Target, the bacterial [ribosomal protein bS18]-alanine N-acetyltransferase: MTPSDVPEVARIETTAFSTPWSEETFNSLLKRSGVELWVAEWGDELAAYAILWKVLDEGELANIAVRCDLRGRGIGSGLLSRMLEVAEDSGVRSLYLEVRESNGLAREMYARRGFHEIGVRKGYYEGPREDARVLKKSLAGA

Starting antibody Fv: VH: QITLKESGPTLVKPTQTLTLTCTVSGFSLLYYAVHWIRQPPGKALEWLGVIYHRGDPVYNAAFMSRLTITKDNSKNQVVLTMNNMDPVDTATYYCARSGKILLYLDYWGQGTLVTVSS VL: DIQMTQSPSSLSASVGDRVTITCKASQDINDLVAWYQQKPGKAPKLLIYDASTRYTGVPDRFSGSGYGTDFTFTISSLQPEDIATYFCQQYYGNFLTFGQGTKLEIK

Predicted starting complex, target first:
């Protein structure tokens, strides 16, 4: 992710979260150590972004979002594979994420990638209000 | 150095609104969640609520009607507002951090005693 | 709400003794339990997380075990500086609950 990507990333962010981060926030993250910010393109267009936080040997896939009109093309799955590689290469042994309870397709995708449920965040999401499923994947030690 | 520090009034009259500020340093509110916990003198810890990295609060149902937690990422501040204080709300108030996923509280503020009396 | 029932409520032991404190959860919470030490007038300190993992800098005499609903915290050889209240906390959900605490005293 570069500064020129941030406006479109912020637009995707507004469709994914009820309390979206601003462009200013994304720009500040580009300078921060311990944060991996990646984008995926479809043709010449920015299609998706992902954010990985790393603290010691633990990681969190804080965001992975695909532009609504480009969903269903494997972009999200491909970006997830890349983020798993980035996490393993960085020494992450445990990777975490949250997903809407109603998002059965995403939950199935994560389950196929070795994520399993470890908890529930009641009322975590808004627009509409919904529980989050908390998922964990153990990563192979190198 | 990771620190959290509670600040605000130490004496509040019944029915007044309490406002406490947690000022953080050494870590980012863009990742870490901040919790408010209180401990009445000689009693157990009571969890009041949390504000997550995106600014989404979750409250203990027992306090939900009079509790607001907000934050300002640029000021490194998390603010607790508690309406209609009563003498039973006399307690030491702590802020503490967790990751957004595993909610164990690895760093705590020193706490501030808030006394509610006329 | 997930309730954490801690026992005993108080405990008196001699230096060098093995001390055991238990918490029971009202439902299966996997290994998502933390243990804290709180000295009088001080904020709690994290000792154990994920039921059995010692936090950085915590002495080896402190340990934890358990999975599901039954959790145990152990001090293998009690030291004078271990006078404190100890309590568990679950974080399976985002609505956190604490055990009532165990006040530990030296005989």
């Amino acid at each position: 992710m570069t500064p020129s990507d941030v406006p479109e990333v912020a637009r995707i962010e507004t469709t994914a979260f009820s309390t979206p981060w601003s462009e200013e926030t994304f720009n500040s993250l580009l300078k921060r150590s311990g944060v991996e910010l990646w984008v995926a393109e479809w043709g010449d267009e920015l299609a998706a972004y992902a954010i990985l936080w790393k603290v010691l040997d633990e990681g969190e896939l804080a965001n992975i979002a695909v532009r609504c009109d480009l969903r269903g093309r494997g972009i999200g799955s491909g970006l997830l594979s890349r983020m798993l590689e980035v996490a393993e290469d960085s020494g992450v042994r445990s990777l975490y994420l949250e997903v809407r309870e109603s998002n059965g397709l995403a939950r199935e995708m994560y389950a196929r990638r070795g994520f399993h449920e470890i908890g529930v965040r009641k009322g975590y999401y808004e627009g509409p209000r919904e529980d989050a499923r908390v998922l964990k994947k153990s990563l192979a030690g190198a | 150095q990771i620190t959290l520090k509670e600040s605000g009034p130490t004496l509040v009259k019944p029915t007044q609104t309490l406002t406490l500020t947690c000022t953080v340093s050494g870590f980012s509110l863009l990742y870490y969640a901040v919790h408010w916990i209180r401990q009445p003198p000689g009693k157990a810890l009571e969890w009041l609520g949390v504000i997550y990295h995106r600014g989404d609060p979750v409250y203990n149902a027992a306090f939900m009607s009079r509790l607001t937690i907000t934050k300002d990422n640029s000021k490194n501040q998390v603010v607790l507002t508690m309406n209609n204080m009563d003498p039973v709300d006399t307690a030491t108030y702590y802020c503490a951090r967790s990751g957004k996923i595993l909610l164990y509280l690895d760093y705590w503020g020193q706490g501030t005693l808030v006394t509610v009396s006329s | 709400d997930i309730q954490m029932t801690q026992s005993p409520s108080s405990l008196s032991a001699s230096v060098g003794d093995r001390v055991t404190i238990t918490c029971k959860a009202s439902q299966d919470i996997n290994d998502l339990v933390a243990w804290y030490q709180q000295k009088p007038g001080k904020a709690p300190k994290l000792l154990i997380y994920d039921a059995s993992t010692r936090y950085t800098g915590v002495p080896d005499r402190f340990s934890g075990s358990g999975y599901g609903t039954d959790f145990t915290f152990t001090i293998s050889s009690l030291q004078p500086e271990d006078i404190a209240t100890y309590f568990c906390q679950q974080y399976y959900g985002n609505f956190l609950t604490f055990g009532q605490g165990t006040k530990l005293e030296i005989k």

The site has an aromatic patch (F17, W21, W53) near helical E13, acidic strand residues E60 and E98 near Y96, and a strand-and-loop segment from I118 to Y124. Heavy-chain loops initially cover the aromatic and acidic regions, while CDR-L3 lies around R121.

Binder residues carry H: or L: for the heavy or light chain, and target residues have no prefix. Numbering is sequential along each chain. All structures and binding effects are estimates from computation, not measurements. The starting Fv is the initial working design, and changes carry forward only where stated.

## Round 1

Under H:R54->F with H:K100->H, interaction with the target is predicted to be strongly disfavoured. H:R54 in CDR-H2 forms a salt bridge with E13, and H:K100 in CDR-H3 pairs with E60 and E98. Losing positive charge at these acids may matter, but the variant has no reliable pose and the changes cannot be separated.

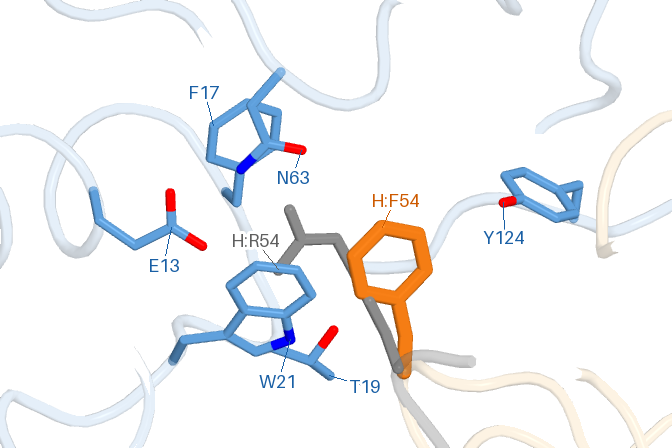
H:R54->F near E13, F17 and W21, with the old side chain gray, the new one orange and target residues blue. Each close-up shows one of several predicted models, with close polar atoms joined by dashes; some don't hold up in repeat predictions, and the text doesn't count them.

## Round 2

The short version for L:G93->E with L:N94->Y: likely worse binding. In CDR-L3, L:G93 only grazes V120 and R121, while L:N94 rests against R121 and hydrogen-bonds to the K122 backbone. Larger side chains may fit poorly here, although the variant cannot be placed with confidence.

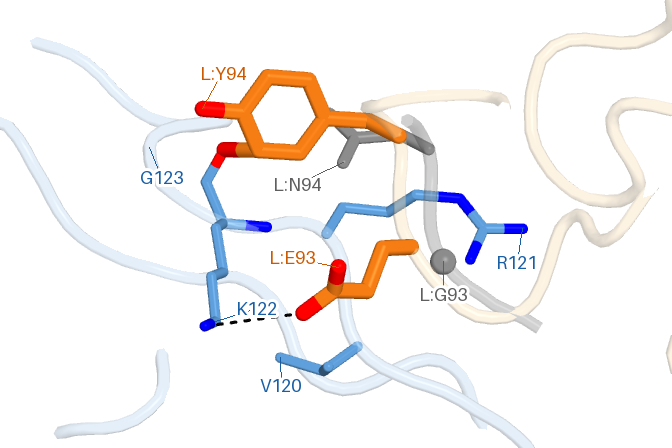
L:N94->Y and L:G93->E beside V120, R121 and K122.

## Round 3

If H:Y52->L were made, binding would probably be compromised. This CDR-H2 tyrosine lies against Y124. No dependable pose emerges for leucine, which is hydrophobic but presumably cannot replace the broad, flat face of a ring.

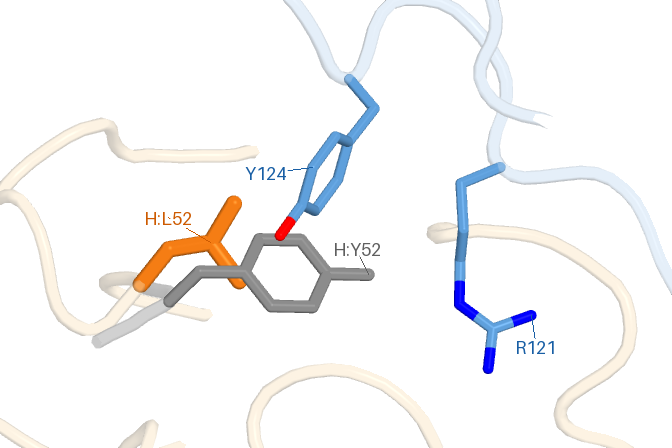
H:Y52->L with R121 and Y124.

## Round 4

With H:R54->L and H:L102->K, interaction is expected to be disfavoured. Leucine cannot reproduce the arginine's salt bridge to E13, and lysine puts a charge where H:L102 makes nonpolar contact with Y96. Either could contribute, and the resulting geometry is uncertain.

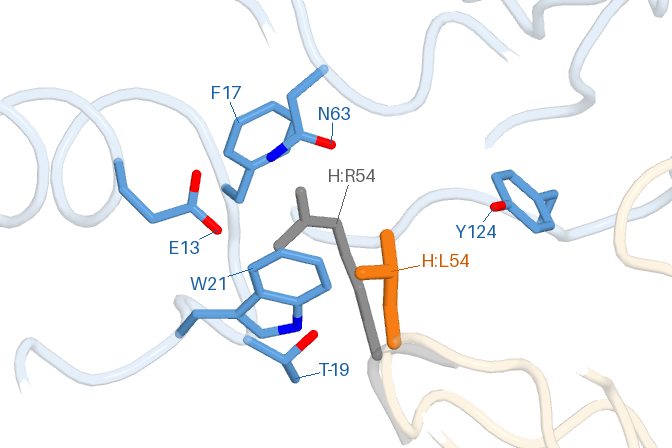
H:R54->L near E13, F17 and W21.

## Round 5

For H:Y31->Q with L:G93->T, the likely result is better binding. In CDR-H1, glutamine keeps the tyrosine's contact with W53 but gives up its hydrogen bond to E60. Threonine reaches K122, and L:N94 gains a main-chain hydrogen bond with V120. Replacing flexible glycine may steady CDR-L3, though neither change is tested alone. Both enter the working design.

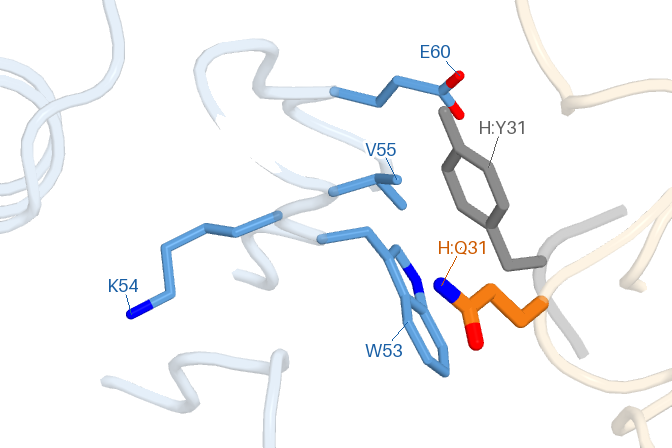
H:Y31->Q with W53 and E60.

## Round 6

Making H:Y32->V and H:R54->S would probably weaken binding. H:Y32 only brushes V55, whereas H:R54 engages E13, F17, T19 and W21. Neither replacement holds a stable contact, and nearby H:D56 lets go of T19. Serine seems too short to span this patch.

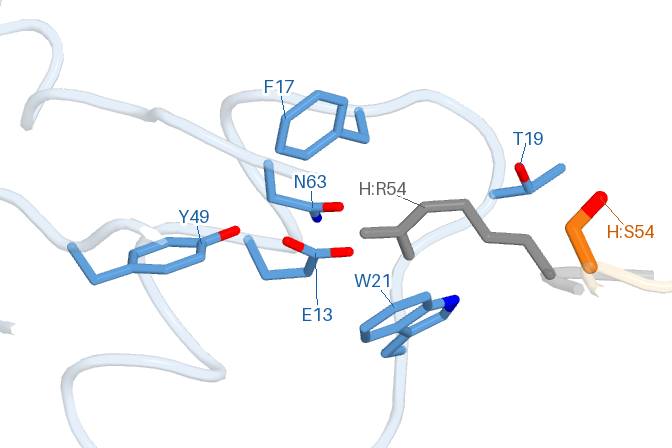
H:R54->S with E13, F17, T19 and W21.

## Round 7

Under L:Y91->H, interaction is predicted to be favoured. The tyrosine scarcely reaches R121, whereas the histidine residue forms a backbone hydrogen bond to it. H:I101 gains a backbone bond to E60, H:L102 meets E58, and H:K100 trades packing against E60 for A62, although H:R54 loses its bond to T19. The smaller ring may let the neighbouring loops seat more closely. The change is kept.

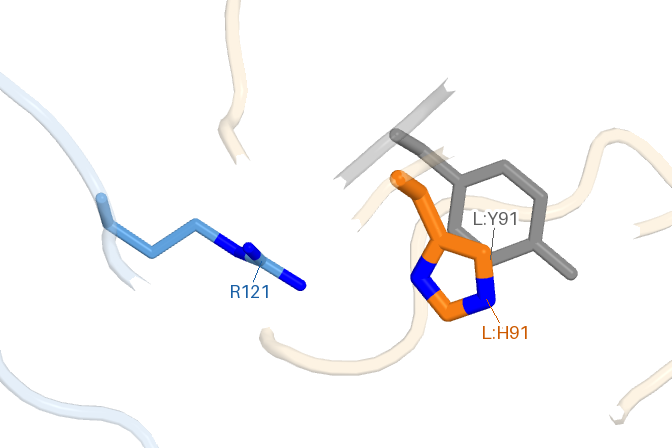
L:Y91->H beside R121.

## Round 8

In short, H:L102->F likely gives much worse binding. The leucine fits against E58, E60 and Y96 and makes a backbone hydrogen bond to E60. The variant yields no trustworthy pose, but since phenylalanine is also hydrophobic, size or shape is the more plausible problem.

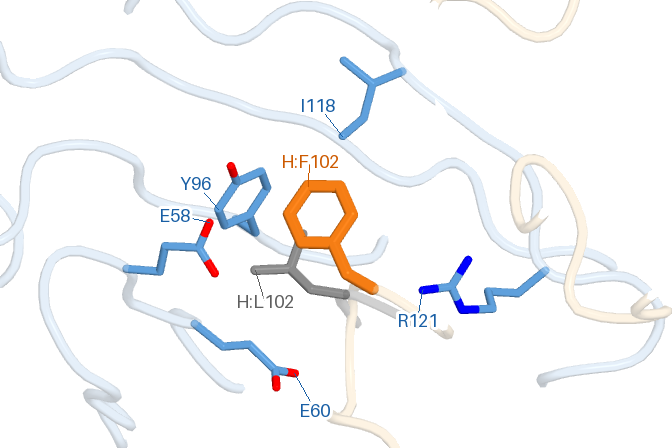
H:L102->F among E58, E60 and Y96.

## Round 9

If H:L30->D and H:R54->Y were made, binding would probably be severely compromised. H:L30 leans on helical T25 and L29, where a carboxylate would be costly to bury. Tyrosine might suit F17 and W21 but cannot form a salt bridge with E13. Both explanations are tentative because the variant's placement is unresolved.

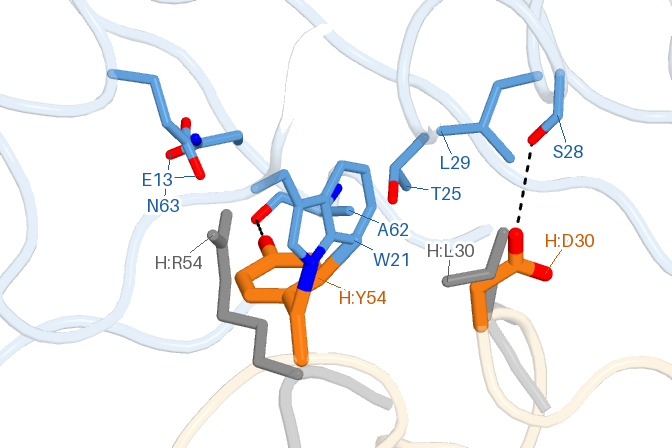
H:R54->Y and H:L30->D with E13, W21, T25 and L29.

## Round 10

With H:K100->N and H:L102->W, interaction is expected to be strongly disfavoured. The lysine engages W53, E60, A62 and E98, while asparagine merely skims E60. Tryptophan retains the leucine's packing partners but not its backbone bond to E60. New light-chain hydrogen bonds to E58 and Y96 apparently fail to offset these losses and that of the salt bridge between L:D31 and K136.

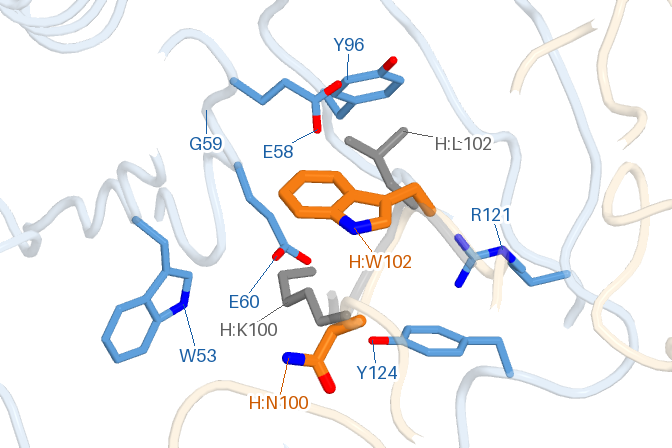
H:L102->W and H:K100->N with W53, E58, E60 and Y96.

## Round 11

The short version for H:Y32->D with H:Y52->M: likely much worse binding. H:Y32 has only a marginal contact with K54, while H:Y52 sits against Y124. Neither new residue touches the target consistently, and the Fv adopts a different pose, perhaps because the aromatic pairing helps to orient it.

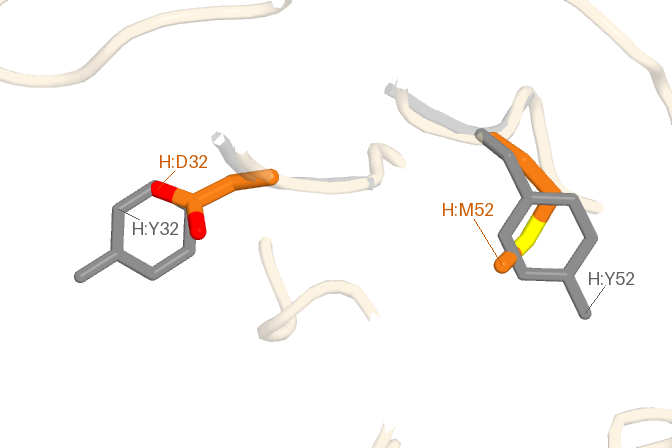
H:Y52->M and H:Y32->D, with the old binder laid onto the new pose.

## Round 12

Introducing H:R54->K and L:Y49->S would probably impair binding greatly. Lysine preserves the E13 salt bridge and W21 contact but loses F17. In the light-chain framework, serine gives up the tyrosine's contact with L56 and hydrogen bond to D57, and CDR-H3 loosens at L56, E58 and E60. Conserving charge at H:54 is therefore not enough in this pair.

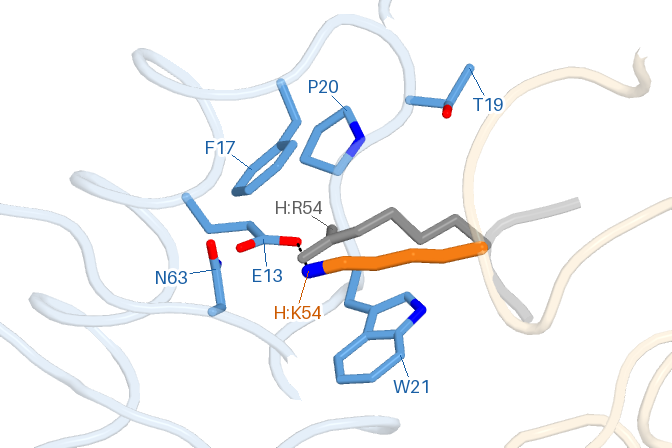
H:R54->K near E13, F17 and W21.

## Round 13

Under H:Y52->V, interaction is predicted to be strongly disfavoured. Valine meets W53 instead of Y124, and the pose shifts, separating H:L30 from T25 and H:H53 from W21 and breaking the salt bridge from H:R54 to E13. This single change suggests that the tyrosine holds the surrounding loops in register.

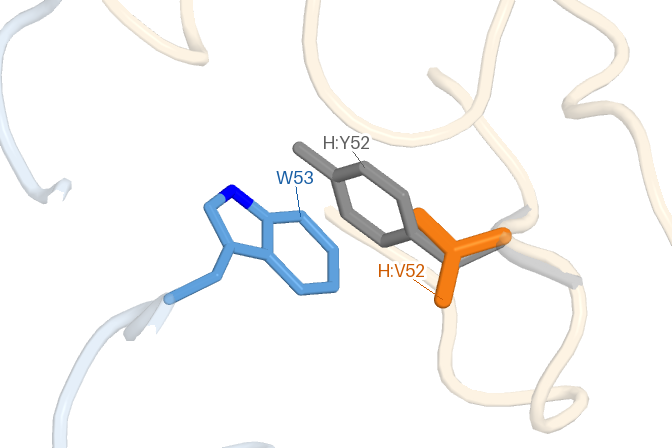
H:Y52->V near W53, with the old binder laid onto the new pose.

## Round 14

For H:Q31->H with L:N94->S, much worse binding is likely. Histidine still touches W53, and serine keeps the hydrogen bonds to V120 and K122, losing only the packing against K122. These local differences hardly explain so large an effect. It may instead reflect H:K100 and H:I101 losing their backbone bonds to E60.

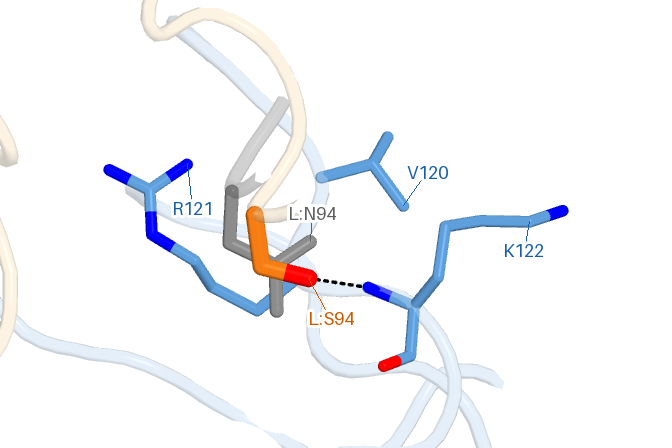
L:N94->S with V120, R121 and K122.

## Round 15

If H:Q31->W and L:Y55->F were made, binding would probably suffer. Tryptophan extends beyond W53 to W21, L29 and R32, but phenylalanine in CDR-L2 loses the tyrosine's contact with L56. The backbone bonds from H:K100 and H:I101 to E60 again disappear, so the added surface may come at the expense of CDR-H3 seating.

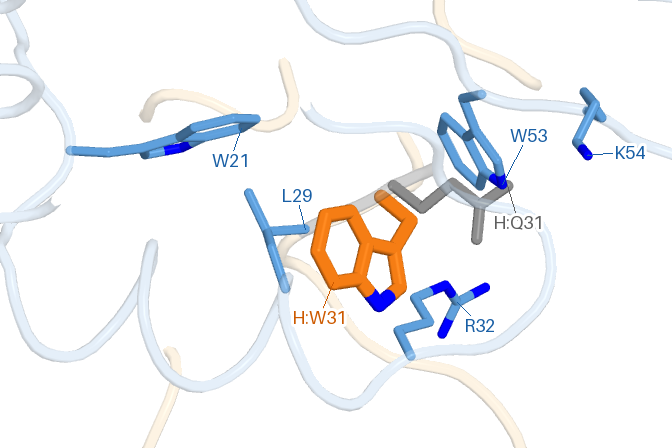
H:Q31->W among W21, L29, R32 and W53.

## Round 16

With H:D56->N and H:K100->V, interaction is predicted to be strongly favoured. The aspartate bonds to T19 but lies near the like-charged E126, whereas neutral asparagine bonds to the Y124 backbone. Valine forfeits the E98 salt bridge and the A62 contacts, yet keeps the W53 packing and backbone bond to E60. H:L30 also reaches W21, and H:R54 regains its bond to T19.

Relief of repulsion and a lower cost of burying H:100 are both plausible causes, and their shares are unknown. Both changes join the working design.

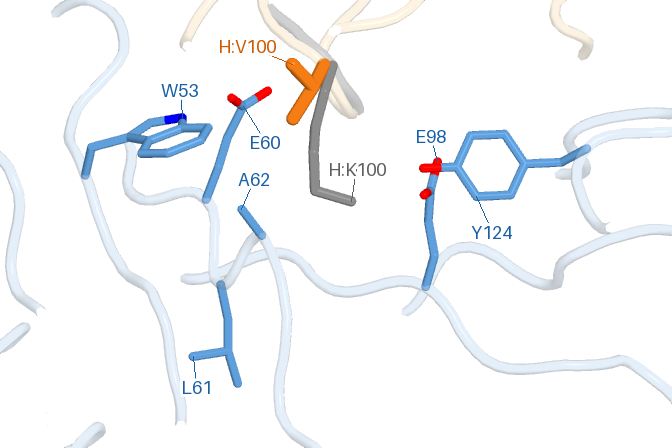
H:K100->V with W53, E60, A62 and E98.

## Round 17

In brief, L:H91->E with L:N94->A likely gives much worse binding. L:H91 hydrogen-bonds to R121, and L:N94 to the K122 backbone. The variant docks differently, with glutamate glancing off R32 and alanine against V55. An acid might seem a natural partner for R121, but no such pair forms in the model.

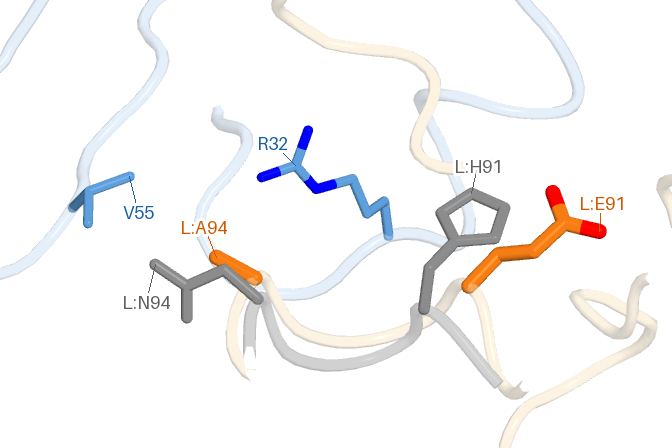
L:N94->A and L:H91->E near R32 and V55, with the old binder laid onto the new pose.

## Final design and target preferences

The best design is that of round 16, carrying H:Y31->Q, H:D56->N, H:K100->V, L:Y91->H and L:G93->T. Its interface is confidently modelled, and its predicted binding is far better than that of the starting Fv.

Final sequence: VH: QITLKESGPTLVKPTQTLTLTCTVSGFSLLQYAVHWIRQPPGKALEWLGVIYHRGNPVYNAAFMSRLTITKDNSKNQVVLTMNNMDPVDTATYYCARSGVILLYLDYWGQGTLVTVSS VL: DIQMTQSPSSLSASVGDRVTITCKASQDINDLVAWYQQKPGKAPKLLIYDASTRYTGVPDRFSGSGYGTDFTFTISSLQPEDIATYFCQQHYTNFLTFGQGTKLEIK

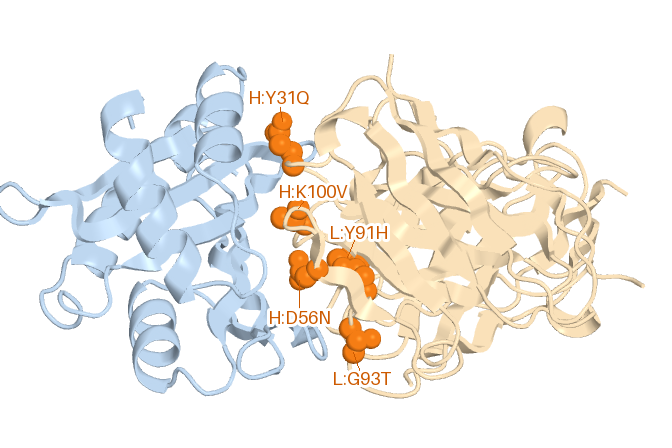
The final complex, with the target pale blue, the binder pale orange and side chains that differ from the start as orange spheres.

Single changes give the clearest guidance. The predictions favour tyrosine at H:52 against Y124, leucine at H:102 against E58, E60 and Y96, and histidine at L:91 bonding to R121.

Paired changes point, less directly, to arginine at H:54, which spans E13, F17 and W21, and to a hydrophobic H:30 against the helix. They also support neutral amides at H:31, H:56 and L:94, threonine at L:93, and tyrosines at L:49 and L:55 against L56. At H:100, compact, nonpolar valine is accommodated without any salt bridge, with CDR-H3 holding E60 through backbone hydrogen bonds.

The predictions argue against aliphatic residues at H:52, large rings or lysine at H:102, replacing H:R54, and probably an acid near E126. Added contacts elsewhere do not appear to compensate when the CDR-H3 backbone bonds to E60 are lost.